A methionine sits on a strand of this hotdog fold thioesterase from Rhodobacterales, with a leucine and a phenylalanine nearby and a serine-containing loop to one side. This patch is the site for a 67-residue helical minibinder. Every structure and binding effect here is a model's prediction, not an experimental finding.

The target: MKDDTTRAPATPGLSGIERQRETVAGRREGPGIWKVLGFRLEAVSEGQAHLLAEPRPEMCNSNGTVHGGWYGTLLDSCMACAIGSKLAAGQGSTTLEYKVNILRSIPMGRVVRATGTAQHVGRSSGVAVGEVRDVETGQLYATGSTTCMVFTPKP

The starting binder: GLTFEDVLELAEKKAKENNGGKISDAAKARLAAMLSHGFSVLRYVLGDEEEATRQLKDFVIEYAALQ

The two are predicted to dock like this:
Amino acid sequence: MKDDTTRAPATPGLSGIERQRETVAGRREGPGIWKVLGFRLEAVSEGQAHLLAEPRPEMCNSNGTVHGGWYGTLLDSCMACAIGSKLAAGQGSTTLEYKVNILRSIPMGRVVRATGTAQHVGRSSGVAVGEVRDVETGQLYATGSTTCMVFTPKP
Amino acid sequence: GLTFEDVLELAEKKAKENNGGKISDAAKARLAAMLSHGFSVLRYVLGDEEEATRQLKDFVIEYAALQ
């Protein structure tokens, strides 16, 4: 297991999308919460990111349906990645607010794709939307929107 | 530093420049919540309160222009 006790800054010389392509290829690990929740970065392009995910029984609420927080983390992740794909080397971002609409419960055993799409990425802010769909049937399960702050460490 | 009222004043000024000075009370509340967390993150990642203030103002300007 790779030692990640230090929060590493963005790798010098790599843009956001270049770092994400390393994650898609398996040369760079995604955030640790993705391992906990079963998310994987499937693909990226400029302004868009796709995560694959399959909810597990321990990720359900007390009623036996997929926990709202699981949807939330998944949408936050895909929308943040979409914004991240447009960031220059050295920039970072952080979510300031996001909203999730859960439209339908995901049955156990389904694989879903969360697709984030950037609507605006400036020097200081990012705005994106996202959706979670069944990979096999196309069924829409949830949507989201986000506002992120973009920051640049001192030159 | 910056006060909450300083930030709101900046946001209202930029909203006027962009779209006739329109910031709802709901938008002000969202901005206030976002700025509290955003400033905390900026201070942490930059380690420089003056630079954190500068970048926070940049966010406010850009966010207001989108409204």

The binder's second helix lies along the target's strands, touching Leu96, Met149 and Phe151. Its third helix runs from the target's Lys154 to the loop at Gly122–Ser124. Each mutant is compared with the incumbent, the best design so far.

If Gly38→Ala and Phe59→Gln were made, binding would probably be severely compromised. The binder's Phe59 rests against the target's Leu96, Ser124, Ser125, Thr147 and Met149, while Gly38 just grazes Leu96 and Met149. The mutant has no reliable docked position. Glutamine may cover this largely nonpolar patch poorly, or alanine may crowd it.

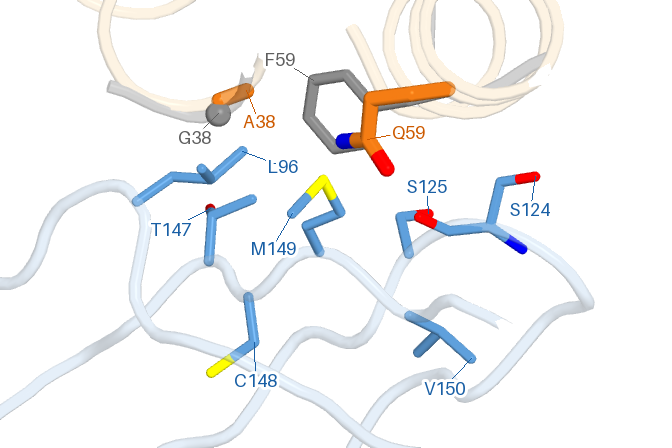
Phe59→Gln and Gly38→Ala near the target's Leu96 and Met149, with old side chains gray, new ones orange and target residues blue. These views use one predicted model apiece and draw its polar contacts as dashes; a bond that most other predictions lack is treated as absent in the text.

Our calculations indicate that Val41→Arg with Glu62→Phe strongly disfavors complex formation. Val41 touches the target's Thr94, and Glu62 hydrogen-bonds to the backbone of Arg123, Ser124 and Ser125 and to the Ser125 side chain. A phenyl ring cannot make those bonds, which may be why no convincing complex emerges.

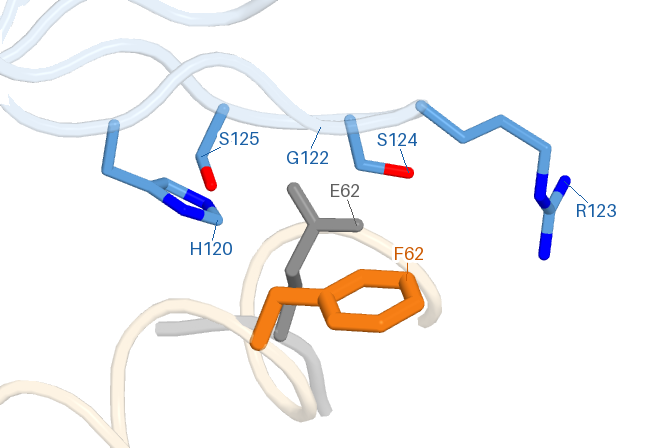
Glu62→Phe beside the target's Arg123, Ser124 and Ser125.

Relative to the incumbent, Met34→Asn with Glu62→Gln seems to leave predicted binding about the same, so neither is kept. Asn34 trades methionine's contacts with the target's Leu96, Glu97 and Thr147 for a hydrogen bond to Glu97. Gln62 loses the bond to Arg123 but still bonds to both serines, suggesting that an amide can stand in for the acid.

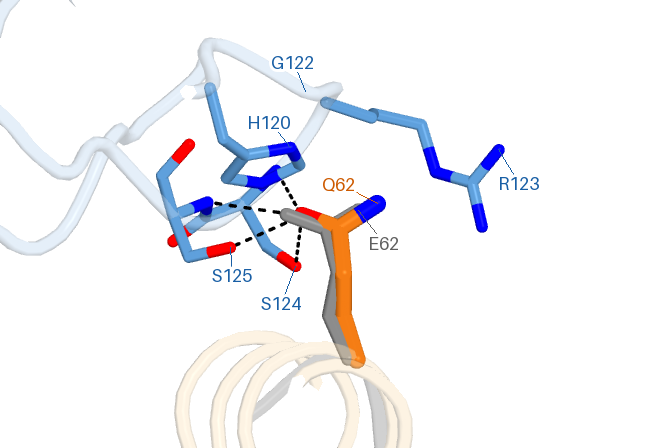
Glu62→Gln with the target's His120, Ser124 and Ser125.

Swap in Met34→Leu, Gln55→Leu and Glu62→Arg, and the binder is predicted to end up far weaker. No dependable pose remains. Leucine cannot repeat Gln55's hydrogen bond to the target's Thr152 backbone, and arginine brings hydrogen-bond donors to a loop that probably wants an acceptor.

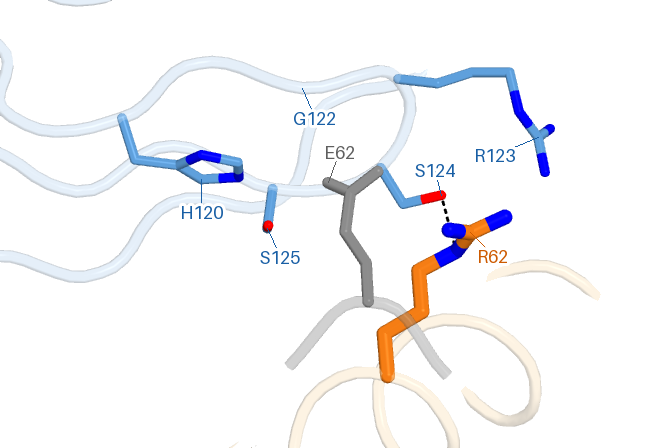
Glu62→Arg at the target's Gly122, Arg123 and Ser124.

Together, Arg30→Tyr, Asp48→Tyr and Glu62→Gln heavily disfavor binding in the model. The mutant finds no settled placement. Since Gln62 was tolerated earlier, suspicion falls on the tyrosines, which remove charges lying near opposite ones on the target: Arg30 by Glu97, and Asp48 by Lys154.

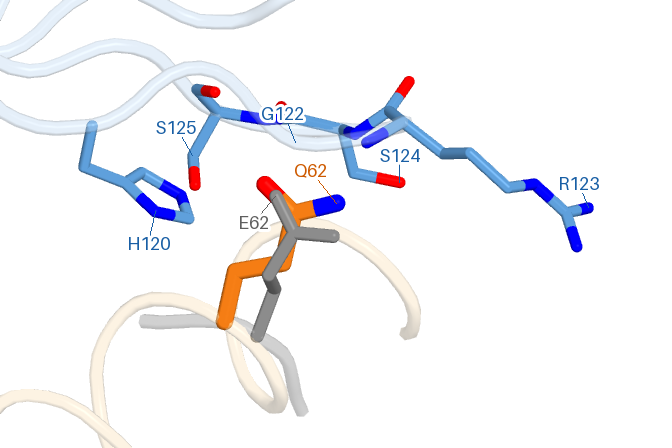
Glu62→Gln, laid onto the earlier design's pose, near the target's Ser124 and Ser125.

In comparison to the incumbent, the binder carrying Val41→Pro and Glu51→Gln shows a large loss of predicted affinity. Val41 lay against the target's Thr94 and Glu51 against Lys154, but the mutant cannot be placed with confidence. Proline may disrupt the second helix, while glutamine gives up a charge complementary to the lysine.

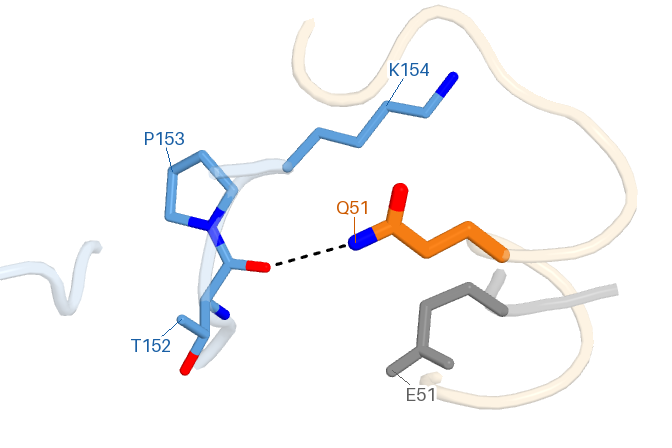
Glu51→Gln beside the target's Pro153 and Lys154.

If Thr53→Ile and Asp58→Gln were made, binding would probably improve, and this mutant becomes the incumbent. The longer Gln58 settles against the target's Ser124, which aspartate only brushed. Position 53 has no steady target contact before or after, so any help from isoleucine is presumably indirect.

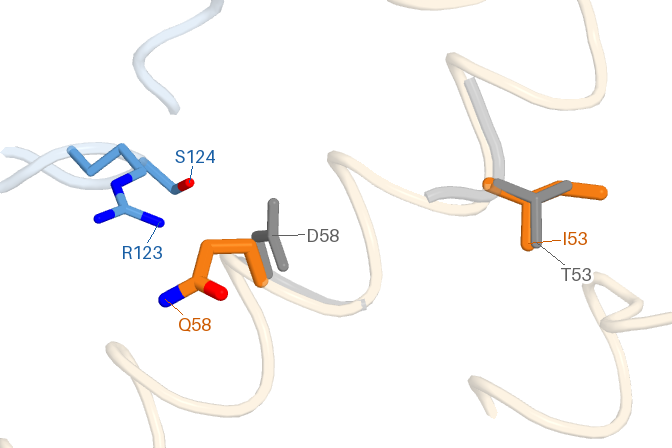
Asp58→Gln and Thr53→Ile, with the target's Arg123 and Ser124.

Our calculations indicate that Glu51→Met, Glu62→Met and Leu66→Gln together strongly disfavor the complex. The old residues met the target's Lys154, the loop around Ser124, and His120, respectively, and no credible pose survives. Methionine has roughly glutamate's reach but lacks the oxygens that hold the loop.

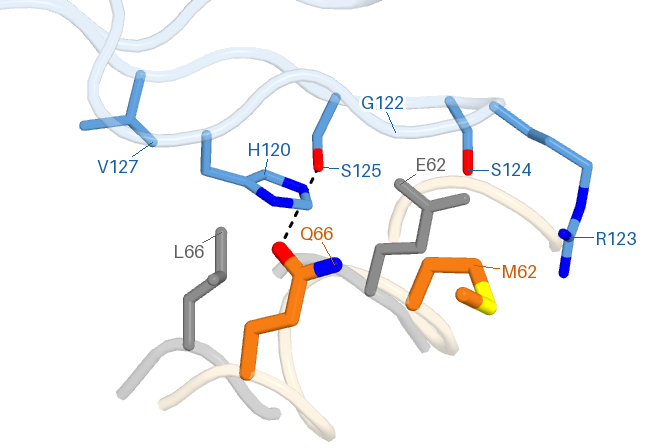
Glu62→Met and Leu66→Gln near the target's His120 and Ser124.

Relative to the incumbent, Leu46→Phe with Phe59→Leu seems to weaken the modelled complex greatly. Phe46 touches the target's Thr152 as well as Pro153, but the smaller Leu59 no longer reaches Leu96 or Thr147. The binder's Gln55 loses its bond to Thr152, and Gln58 leaves Ser124. Modest new contacts from Val41 and Val45 apparently cannot compensate.

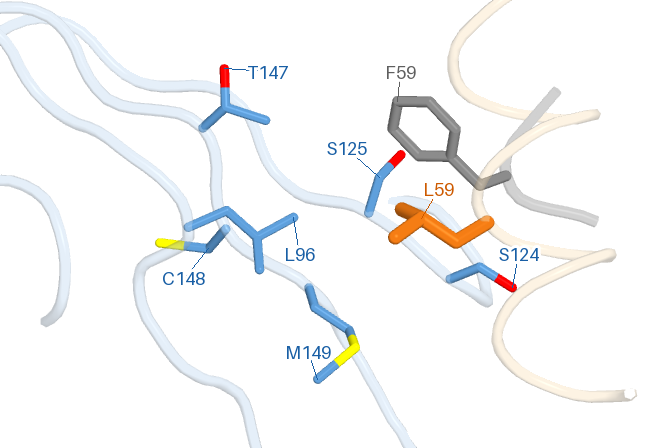
Phe59→Leu among the target's Leu96, Thr147 and Met149.

Swap in Gly38→Trp and Glu51→Val, and the binder is expected to end up much weaker. There is no trustworthy pose. Valine drops the charge beside the target's Lys154, and tryptophan fills a spot where even glycine skims Leu96 and Met149. Like the alanine result, this hints at little room at position 38.

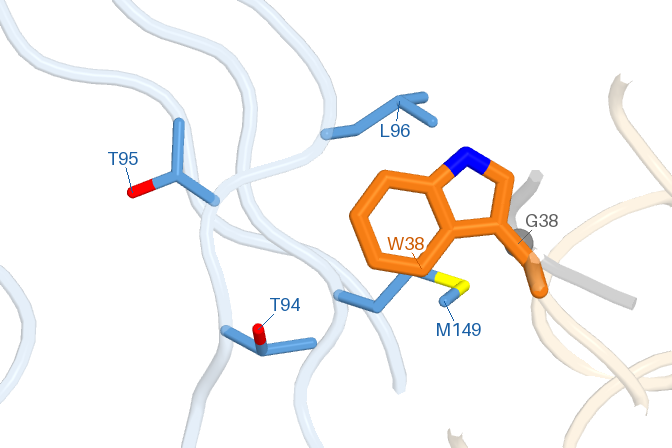
Gly38→Trp facing the target's Leu96 and Met149.

At the binding surface, Glu51→Trp with Gln58→Asp is predicted to favor binding, giving a new incumbent. Where glutamate touched only the target's Lys154, Trp51 spreads across Pro153, Lys154 and Pro155 and hydrogen-bonds to the Thr152 backbone. The binder's Leu46 also gains contact with Phe151. Position 58 returns to its original residue and loosens against Ser124, so the likelier source of the gain is the indole, a good partner for proline rings.

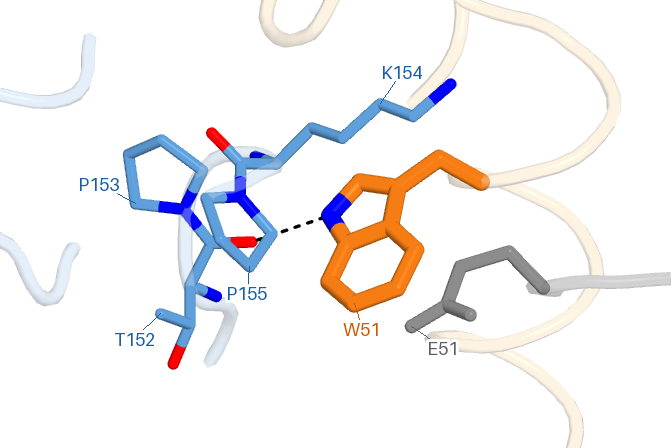
Glu51→Trp along the target's Thr152, Pro153, Lys154 and Pro155.

In comparison to the incumbent, the binder carrying Glu62→Lys and Leu66→Asn shows a steep drop in computed affinity. Lys62 forfeits glutamate's hydrogen bonds and puts a positive charge near the target's Arg123, while Asn66 scarcely reaches His120. The binder's Asp58 picks up a salt bridge to Arg123, but Arg30 loses one to Glu97.

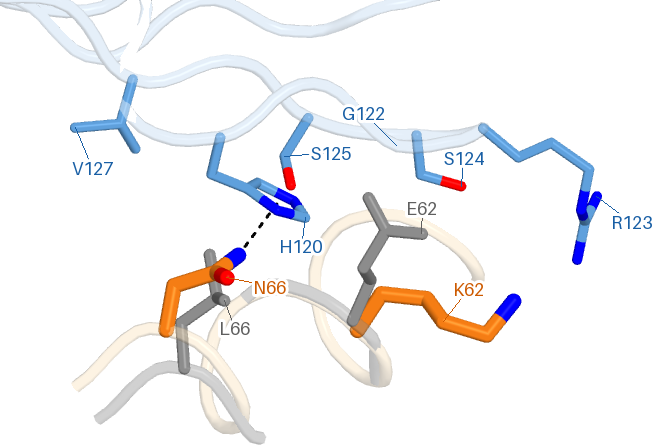
Glu62→Lys and Leu66→Asn near the target's His120 and Arg123.

If Lys13→Arg, Ile23→Leu and Phe39→Tyr were made, binding would probably be essentially untouched. All are conservative, and none of these positions holds a steady contact with the target before or after. The incumbent stays.

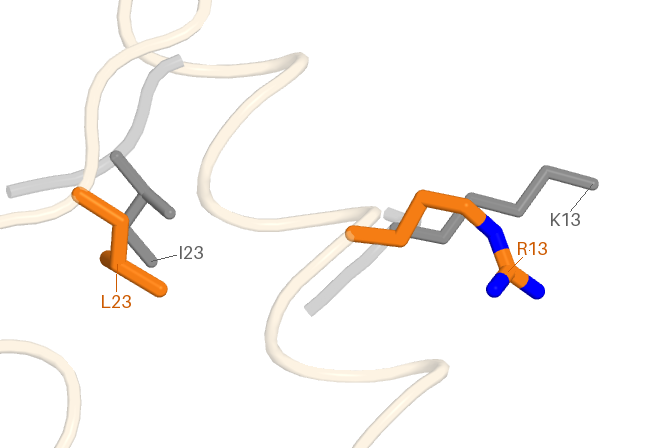
Lys13→Arg and Ile23→Leu, with no target residue close enough to draw.

Our calculations indicate that Leu56→Arg with Glu62→Arg sharply disfavors complex formation. No reliable arrangement is found. One arginine plausibly brings unwanted charge toward the target's Met149, which Leu56 lightly touched, and the other displaces the acid that held the loop.

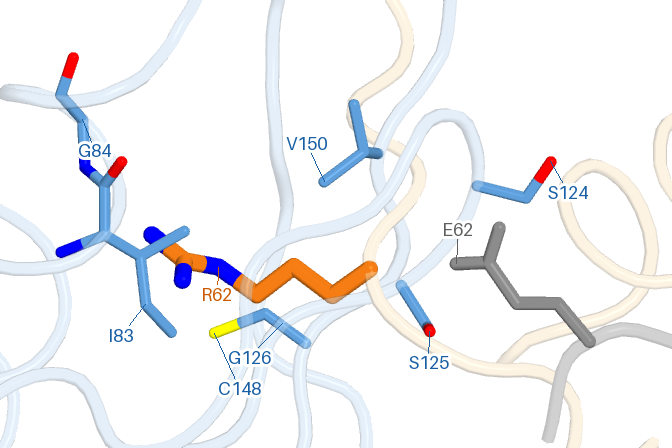
Glu62→Arg, laid onto the earlier design's pose, near the target's Ser124, Ser125 and Cys148.

Relative to the incumbent, the combination of Lys13→Arg, Arg54→Glu and Phe59→Trp seems to favor the modelled complex, and all are carried forward. Trp59 gives up the target's Thr147 but retains Leu96, Ser124, Ser125 and Met149, and adds a hydrogen bond to the Cys148 backbone. A broad ring with an NH donor appears to suit this spot. Positions 13 and 54 make no lasting target contact, though an indirect contribution remains possible.

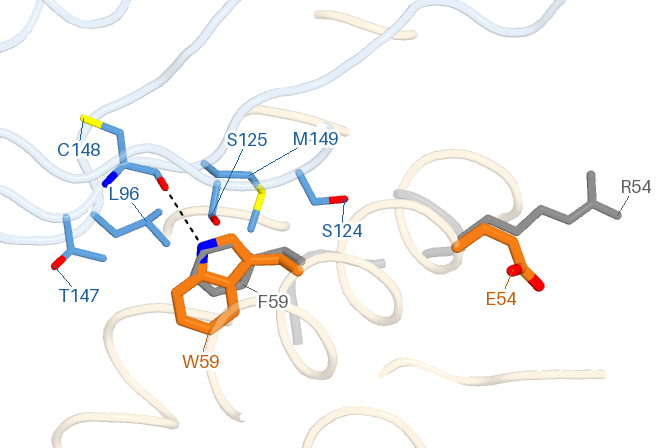
Phe59→Trp and Arg54→Glu, with the target's Leu96, Cys148 and Met149.

Swap in Glu62→His and Leu66→Phe, and the binder is predicted to end up much weaker. His62 leans on the target's Arg123 without any of glutamate's hydrogen bonds, and Phe66 loses leucine's contact with His120. Trp59's bond to Cys148 also disappears, suggesting that the disturbance travels along the helix.

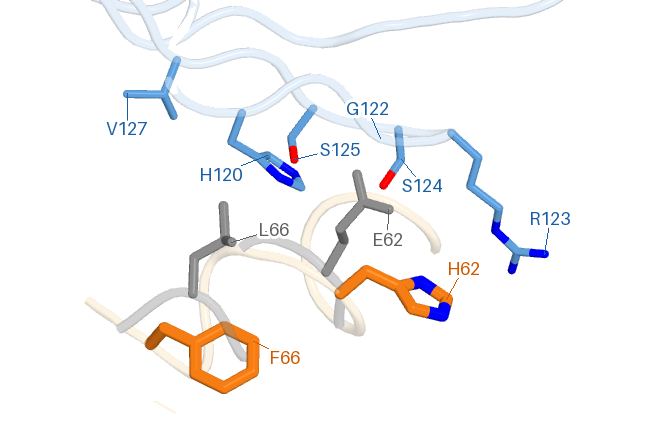
Glu62→His and Leu66→Phe near the target's His120 and Arg123.

The best design overall carries Lys13→Arg, Glu51→Trp, Thr53→Ile, Arg54→Glu and Phe59→Trp. It has a confidently modelled interface and is predicted to bind far better than the start.

Its sequence: GLTFEDVLELAERKAKENNGGKISDAAKARLAAMLSHGFSVLRYVLGDEEWAIEQLKDWVIEYAALQ

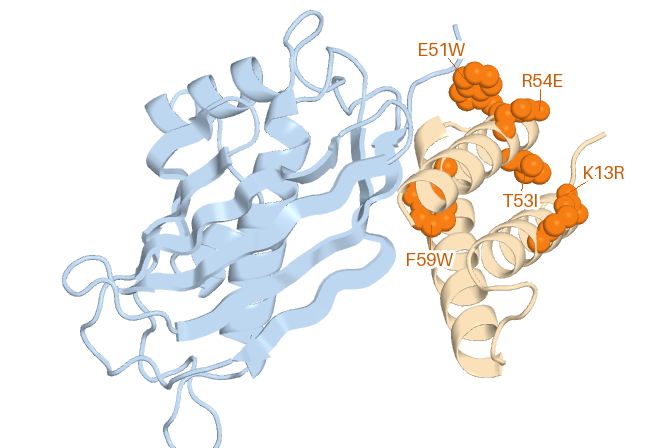
The final complex, with the target pale blue, the binder pale orange and side chains that differ from the start as orange spheres.

Replacements always came in groups, so lessons about single positions are inferences. The predictions favor large aromatics that can also donate a hydrogen bond: Trp59 over the target's Leu96 and Met149, and Trp51 along Pro153–Pro155. They also favor a hydrogen-bond acceptor at binder position 62 for the backbone of Arg123–Ser125, with glutamate retained and glutamine tolerated in one combination.

Around these, the favored design keeps nonpolar Val41, Leu42, Val45, Leu56 and Leu66 against the target, along with Gln55's bond to Thr152 and salt bridges from Arg30 to Glu97 and Asp48 to Lys154. The predictions argue against positive, aromatic or nonpolar residues at binder position 62, a smaller side chain at 59, anything bigger than glycine at 38, and proline within the second helix.